Target, a PTS EIIA type-1 domain-containing protein from unclassified Bacillota: MHDDTSKTQILTSPVTGRAAGLGETPDTYFASGLMGSGAVLFPQEGRLLAPCDAVVNFVFPKKYALGLRTREGLEVVLQVGIGSNQMDSRCFQPLVDCGCQVRQGQELLRFDLEAMQQAGILTATPLVVNRSPQQVHPLALGNLEAGSALLEVTL

Starting design, a 91-residue minibinder: MSEERKRLIKLIKENIKAVKEAIEEGKKHLPLKTDKNANKEDIAYVAKSLAKALGISKSQFLLSAQNNVEVSLEEKKKALKALEELLKEVE

Backbone model:
């Protein structure tokens, strides 16, 4: 039973892997909060799922990053890896384009995790939203399966 | 003039200098000065203006900066003009 008077949204883990605080991201733009508030995931599998119902706002030319926007105005940014622009573009295979409507749990992107690791690319996958840290509460950390509850966001 | 406005003006001037140098030196990417003395709100404000000038969202611009995505000479010139106009607005 959901409390319809509450203005919160649950974001699910986009990957199977370890969830940690955003400050563990090996990149200062993300770790400092410049990109927004959220968490970092360390994927164990090469599949990225939508953390929420949204419209795809943009997909990066080399496909390793994308932005989503919910009907409530929440912007969600996902980037697979740090330094991923160095990878062959075939490493990242999007299943969606800008303008697509996506559902929570829908597969957005497949990526070659093994190839990234062999190339020495850090696989840290930050998930950030356009809200303050006080508006974003981690529901779980540590090992998670894709689709499990990750963040509660006050809108 | 408030301290917040002075801080913003300084950040804009630093970014103008950086972009001019990138144009003159033929750098491939567009620099964004975000040193730790700059307030995140000021950086976001500057980033919003640059993103508008380049026809992309602020999030997309910041991701591009973080990833050192190549930016054309024409786009660098648009960014520089946007920064110069922003400076005139806030001075």
């Amino acid at each position: 039973m959901h409390d319809d008077t509450s203005k919160t949204q649950i974001l699910t883990s986009p990957v199977t892997g370890r969830a940690a605080g955003l400050g563990e991201t090996p990149d200062t733009y993300f770790a400092s909060g410049l990109m927004g508030s959220g968490a970092v995931l360390f994927p164990q599998e090469g599949r990225l799922l939508a953390p929420c119902d949204a419209v795809v706002n943009f997909v990066f030319p080399k496909k390793y990053a994308l932005g989503l926007r919910t009907r409530e105005g929440l912007e969600v940014v996902l980037q697979v890896g740090i330094g991923s622009n160095q990878m062959d573009s075939r490493c990242f295979q999007p299943l969606v384009d800008c303008g697509c409507q996506v559902r929570q749990g829908q597969e957005l992107l497949r990526f070659d995790l093994e190839a990234m690791q062999q190339a020495g690319i850090l696989t840290a996958t930050p998930l950030v939203v356009n809200r303050s840290p006080q508006q974003v509460h981690p529901l779980a950390l540590g090992n998670l399966e894709a689709g499990s509850a990750l963040l509660e966001v006050t809108l | 003039m408030s301290e917040e406005r002075k801080r913003l003006i300084k950040l804009i001037k630093e970014n103008i200098k950086a972009v001019k140098e990138a144009i003159e030196e033929g750098k491939k990417h567009l620099p964004l000065k975000t040193d730790k003395n700059a307030n995140k709100e000021d950086i976001a404000y500057v980033a919003k203006s640059l993103a508008k000038a380049l026809g992309i969202s602020k999030s997309q611009f910041l991701l591009s900066a973080q990833n050192n995505v190549e930016v054309s000479l024409e786009e660098k010139k648009k960014a520089l003009k946007a920064l110069e106009e922003l400076l005139k607005e806030v001075e």

The site combined a hydrophobic patch on the target (Y29, F30, L34, M35, F58, F60, V77) with polar residues such as D27, Y64, Q79 and N85. The binder met it mainly through helix 3, with K40 and I43 of helix 2 near target S32 and L34. All structures and binding outcomes here were computed, not measured.

Each candidate was made from the best design so far, called the reference, and compared with it. Substitutions are always in the binder.

## Candidate 1: K40→V

On this prediction, K40→V would leave binding about the same. The helix 2 lysine had hydrogen-bonded to the backbone of target S32, whereas valine rested against target L34. A polar contact was apparently traded evenly for a nonpolar one, and the starting design remained the reference.

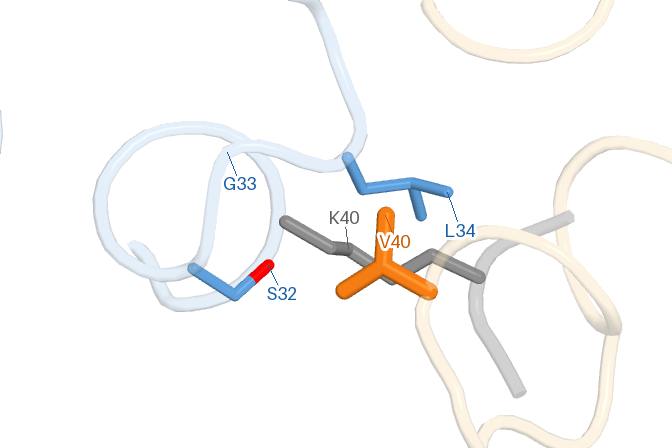
K40→V near target S32, G33 and L34, with the old side chain gray, the new one orange and target residues blue. Only one of the repeated predictions is pictured each time, with dashes for its possible hydrogen bonds; a bond that most other predictions lack is treated as absent in the text.

## Candidate 2: L63→Y

Predicted binding strength for the L63→Y variant was far below the reference's. The helix 3 leucine had nestled among target F30, M35, F58, F60 and V77. With tyrosine, the binder could not be placed reliably, perhaps because a rigid ring with a hydroxyl did not fit this hydrophobic pocket. Leucine stayed.

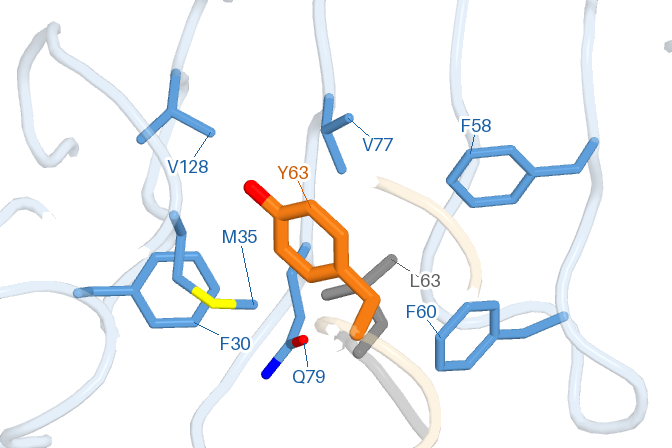
L63→Y among target F30, M35, F58, F60 and V77.

## Candidate 3: Q66→K

Judged against the reference, the Q66→K variant's modelled hold was neither firmer nor looser. On helix 3, glutamine's hydrogen bond to target D27 became a salt bridge, and contact with target Y29 persisted. Elsewhere, binder V69 reached target P61 while binder L63 lost target V77. The charge pair seemed to add little over the hydrogen bond, and glutamine was retained.

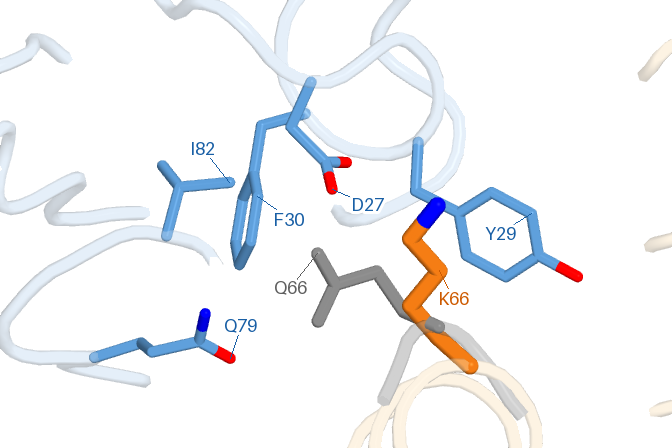
Q66→K near target D27 and Y29.

## Candidate 4: K40→F and L63→W

With K40→F and L63→W together, predicted binding fell steeply. No dependable bound structure emerged to compare with lysine's backbone hydrogen bond or leucine's pocket contacts. Tryptophan may have crowded the pocket, as suspected for tyrosine, but neither substitution was tested alone. Both were dropped.

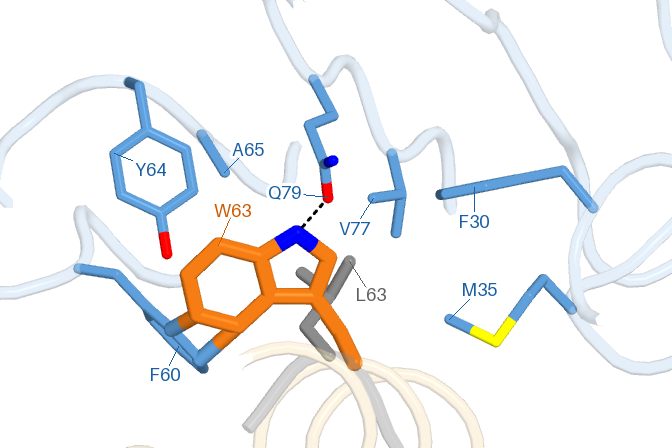
L63→W among target F30, M35, F60 and V77.

## Candidate 5: L63→I

Modelling L63→I suggested better binding. Isoleucine kept target F58 and F60, gave up F30, M35 and V77, and reached target A65. Binder L32 and L62 gained target Y29, and binder Q60 gained target F60. Meanwhile, binder S59 lost its hydrogen bond to target E75, and binder N67 lost both its bond to target Y64 and its contact with F60.

Branching close to the backbone may have let helix 3 settle differently, suggesting that shape mattered more than how many residues the side chain touched. This candidate became the reference.

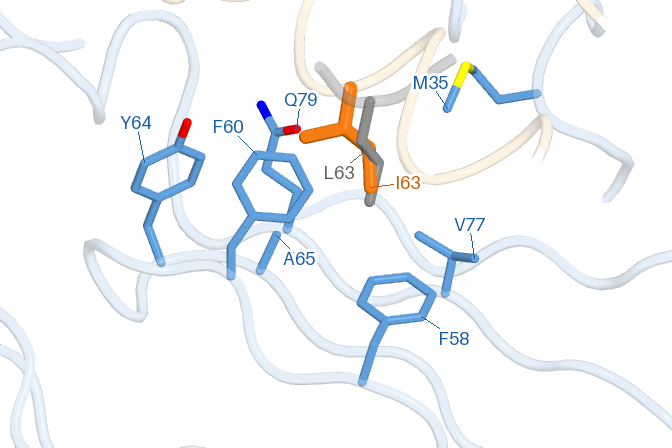
L63→I near target F58, F60 and A65.

## Candidate 6: Q60→E

The prediction was that Q60→E would make little difference to binding. The helix 3 glutamine had lain against target F58 and F60. Glutamate, similar in shape but charged, kept only F58, while binder V69 picked up F60, possibly compensating. The reference was unchanged.

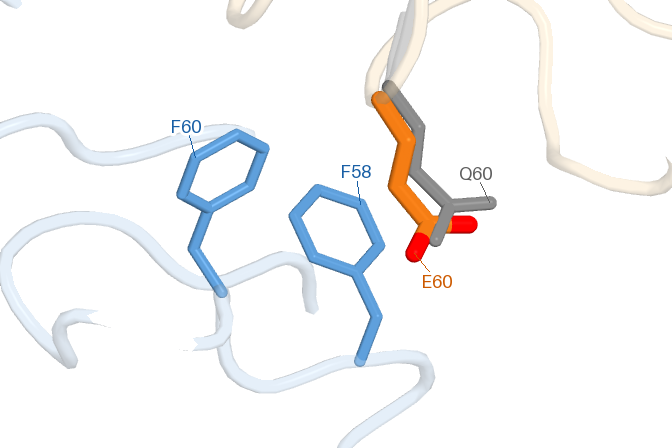
Q60→E beside target F58 and F60.

## Candidate 7: Q60→E and S64→Q

Computed binding for the variant with Q60→E and S64→Q seemed weaker than the reference's. Glutamate again kept only target F58. The helix 3 serine had just grazed target F60, and glutamine leaned on it. Binder N67 regained its hydrogen bond to target Y64, but binder L32 lost target Y29.

Since Q60→E alone was neutral, S64→Q was the likely cause, perhaps because its extra length shifted the binder. The pair was discarded.

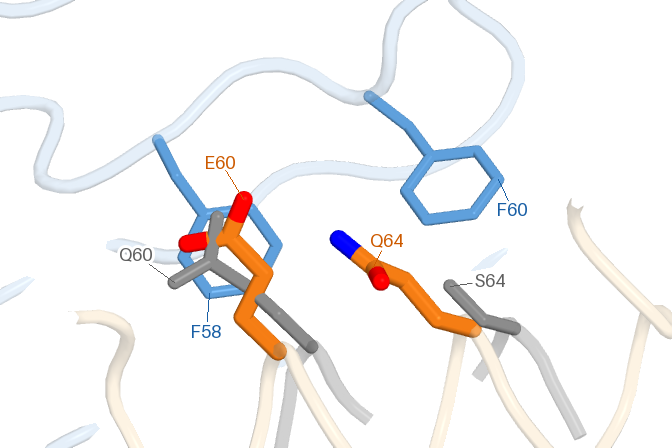
Q60→E and S64→Q beside target F58 and F60.

## Candidate 8: S59→G

The S59→G variant's predicted grip was looser than the reference's. Serine had sat against target F58, whereas glycine only brushed target M35. Binder N67 bonded to target Y64 and binder V69 reached target F60, evidently without making up the loss. Glycine's flexibility may also have destabilized helix 3. Serine stayed.

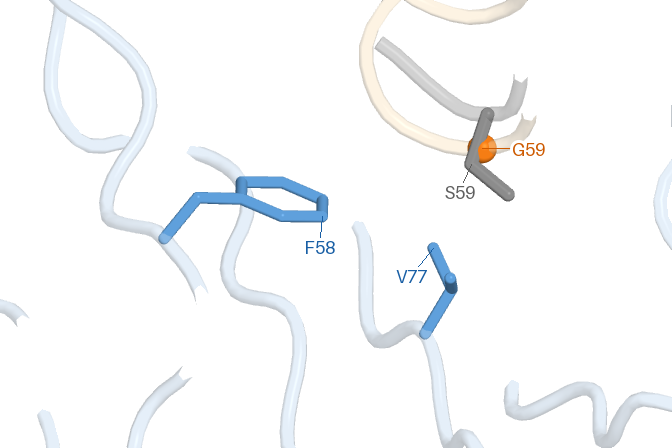
S59→G near target F58 and V77.

## Candidate 9: L62→I

Predicted binding went down with L62→I. Both side chains met target Y29, L34 and M35, but neighbors suffered: binder L32 lost target Y29, and binder S59 and I63 lost target F58. The branching that suited position 63 may have nudged helix 3 out of place here. Leucine was kept.

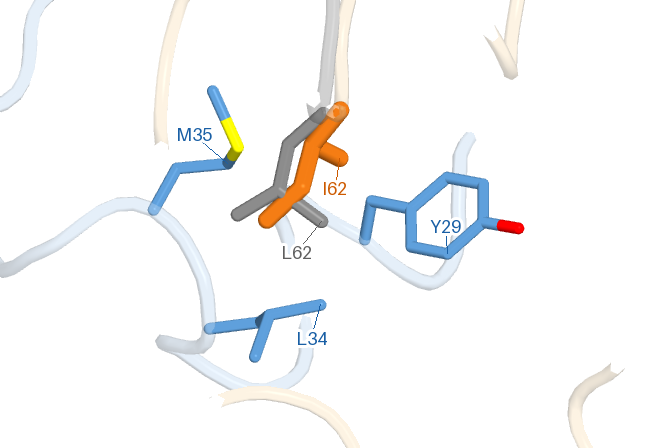
L62→I against target Y29, L34 and M35.

## Candidate 10: A65→S and Q66→V

Modelling A65→S with Q66→V pointed to poorer binding. The binder's alanine had lightly touched target Y29, while serine made no lasting contact. In the reference, Q66 lay against target D27 and Y29 and hydrogen-bonded to target Q79; valine retained only Y29. Binder I63 exchanged target A65 for V77, and binder S59 and L62 lost target F58 and Y29, respectively.

Losing glutamine's polar reach was a plausible cause, though the two effects could not be separated. Neither substitution was kept.

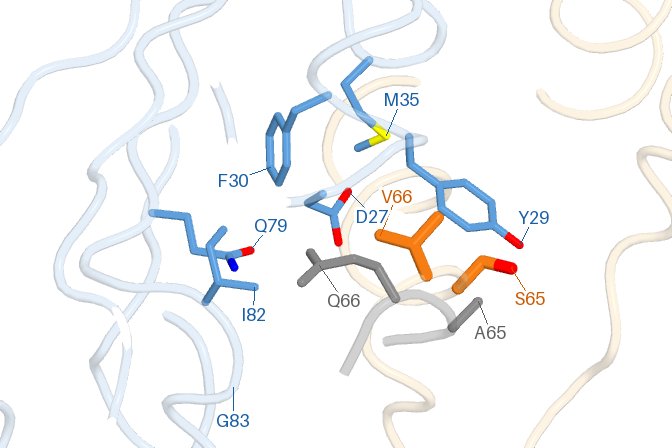
Q66→V and A65→S near target D27, Y29 and Q79.

## Candidate 11: K40→R

As predicted here, K40→R would leave binding essentially unchanged. Arginine preserved lysine's contacts with target G33 and L34 and added a hydrogen bond to the backbone of target S32. As in candidate 1, that bond seemed to matter little, perhaps because water competed for it. The reference stood.

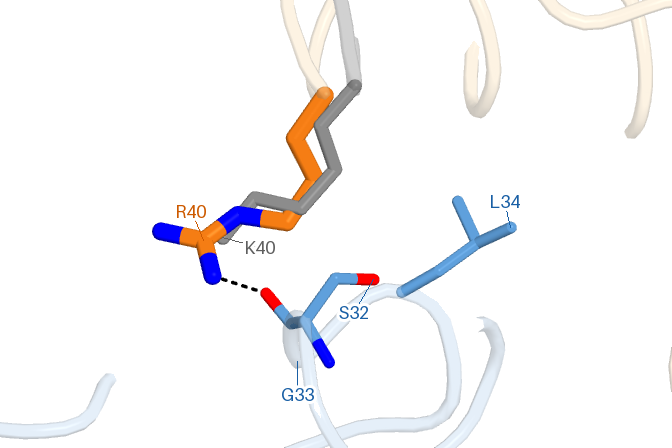
K40→R near target S32, G33 and L34.

## Candidate 12: Q66→L and N67→S

With Q66→L and N67→S, computed binding strength fell below the reference's. Both original amides had hydrogen-bonded to target Q79, and neither replacement did. Leucine kept target Y29 and swapped D27 for M35, while serine only skimmed target Y64 and N85, which asparagine had rested against.

Binder T34, K40 and S57 gained target Y29, S32 and E75, respectively, but binder L32, S59 and Q60 lost their aromatic partners Y29, F58 and F60. The missing Q79 bonds may have mattered, though neither substitution could be singled out. Both were dropped.

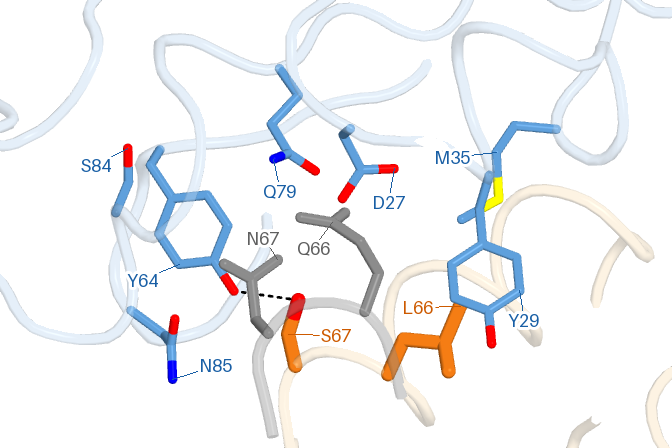
Q66→L and N67→S near target D27, Y29, Y64, Q79 and N85.

## Candidate 13: I43→L

Compared with the reference, the I43→L variant was predicted to hold on about equally well. The helix 2 isoleucine had pressed against target L34, which leucine scarcely reached, suggesting that this contact contributed little. Isoleucine remained.

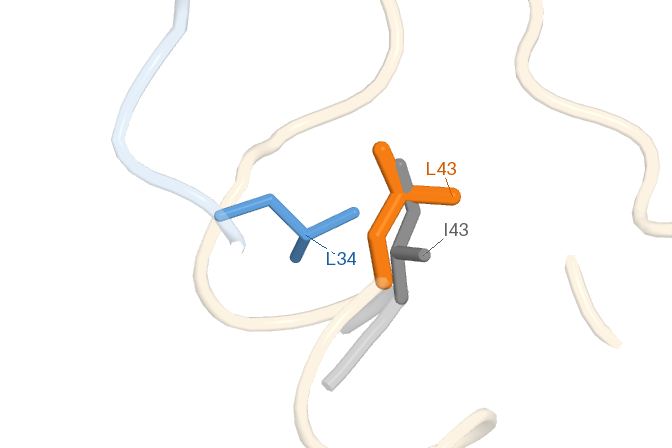
I43→L beside target L34.

## Candidate 14: L62→V

Expected binding declined with L62→V. Valine kept leucine's partners, target Y29, L34 and M35, and binder K58 gained a hydrogen bond to the L34 backbone. Yet binder L32 again lost target Y29, and binder S59 and I63 again lost target F58. This echo of candidate 9 suggested that branching near the backbone suited position 62 poorly. Leucine stayed.

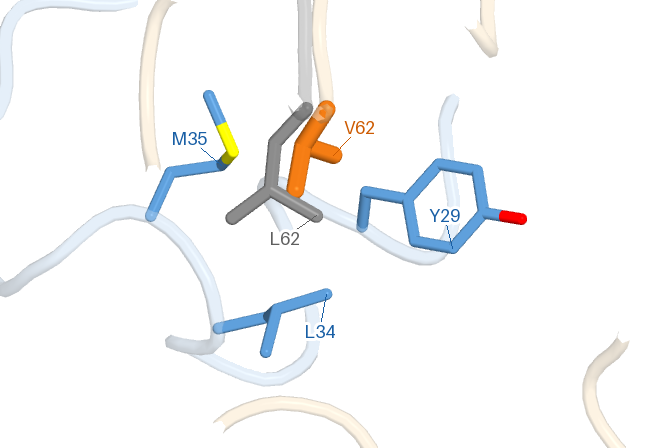
L62→V against target Y29, L34 and M35.

## Candidate 15: K40→V and Q60→E

Modelling K40→V with Q60→E indicated stronger binding. Valine kept target L34 but not G33. Glutamate kept target F58 and released F60, which binder V69 picked up. Each substitution had been neutral alone, although K40→V was tested before L63→I arrived. The contacts did not explain the joint gain. This candidate became the reference.

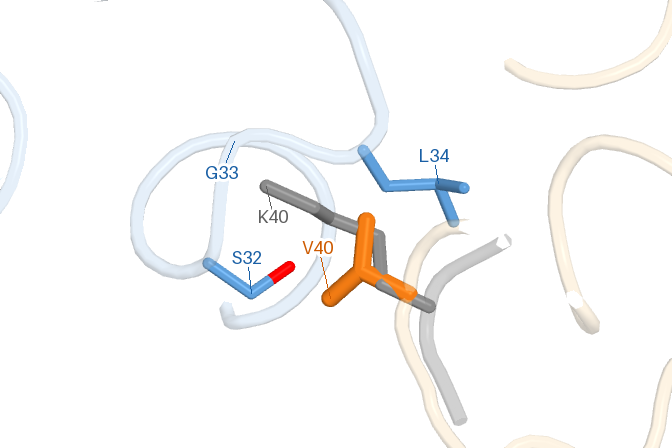
K40→V near target S32, G33 and L34.

## Final design

The best design overall carried K40→V, Q60→E and L63→I: MSEERKRLIKLIKENIKAVKEAIEEGKKHLPLKTDKNANVEDIAYVAKSLAKALGISKSEFLISAQNNVEVSLEEKKKALKALEELLKEVE

It was predicted to bind far better than the starting design, with a confidently modelled interface.

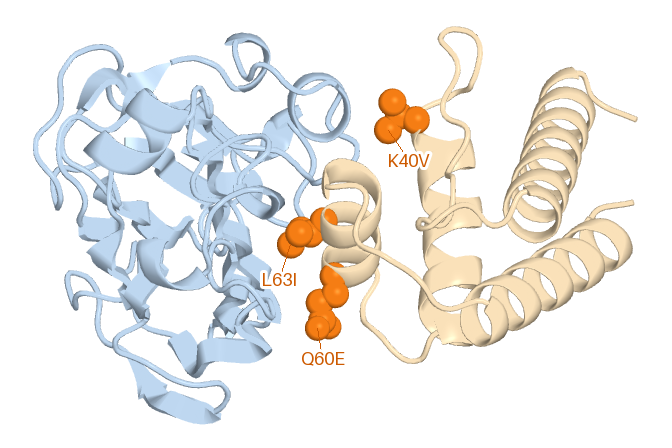
The final complex, with the target pale blue, the binder pale orange and side chains differing from the start as orange spheres.

## What the target favored

The predictions favored a helix 3 fitted closely to the hydrophobic patch. Binder position 63 did best with isoleucine against target F58, F60 and A65, and both candidates with a large aromatic there fared far worse. Position 62 needed leucine, rather than isoleucine or valine, against target Y29, L34 and M35. Small serines were preferred to glycine at 59 and, apparently, to glutamine at 64.

Beside target D27, Y64, Q79 and N85, the predictions favored long polar side chains: glutamine or lysine at binder 66, and asparagine at 67. Nonpolar replacements at 66 and serine at 67 looked worth avoiding, although they were tested only in pairs.

Helix 2 was more tolerant, accepting lysine, arginine or valine at 40 and isoleucine or leucine at 43. Valine at 40 and glutamate at 60 improved predicted binding only when combined.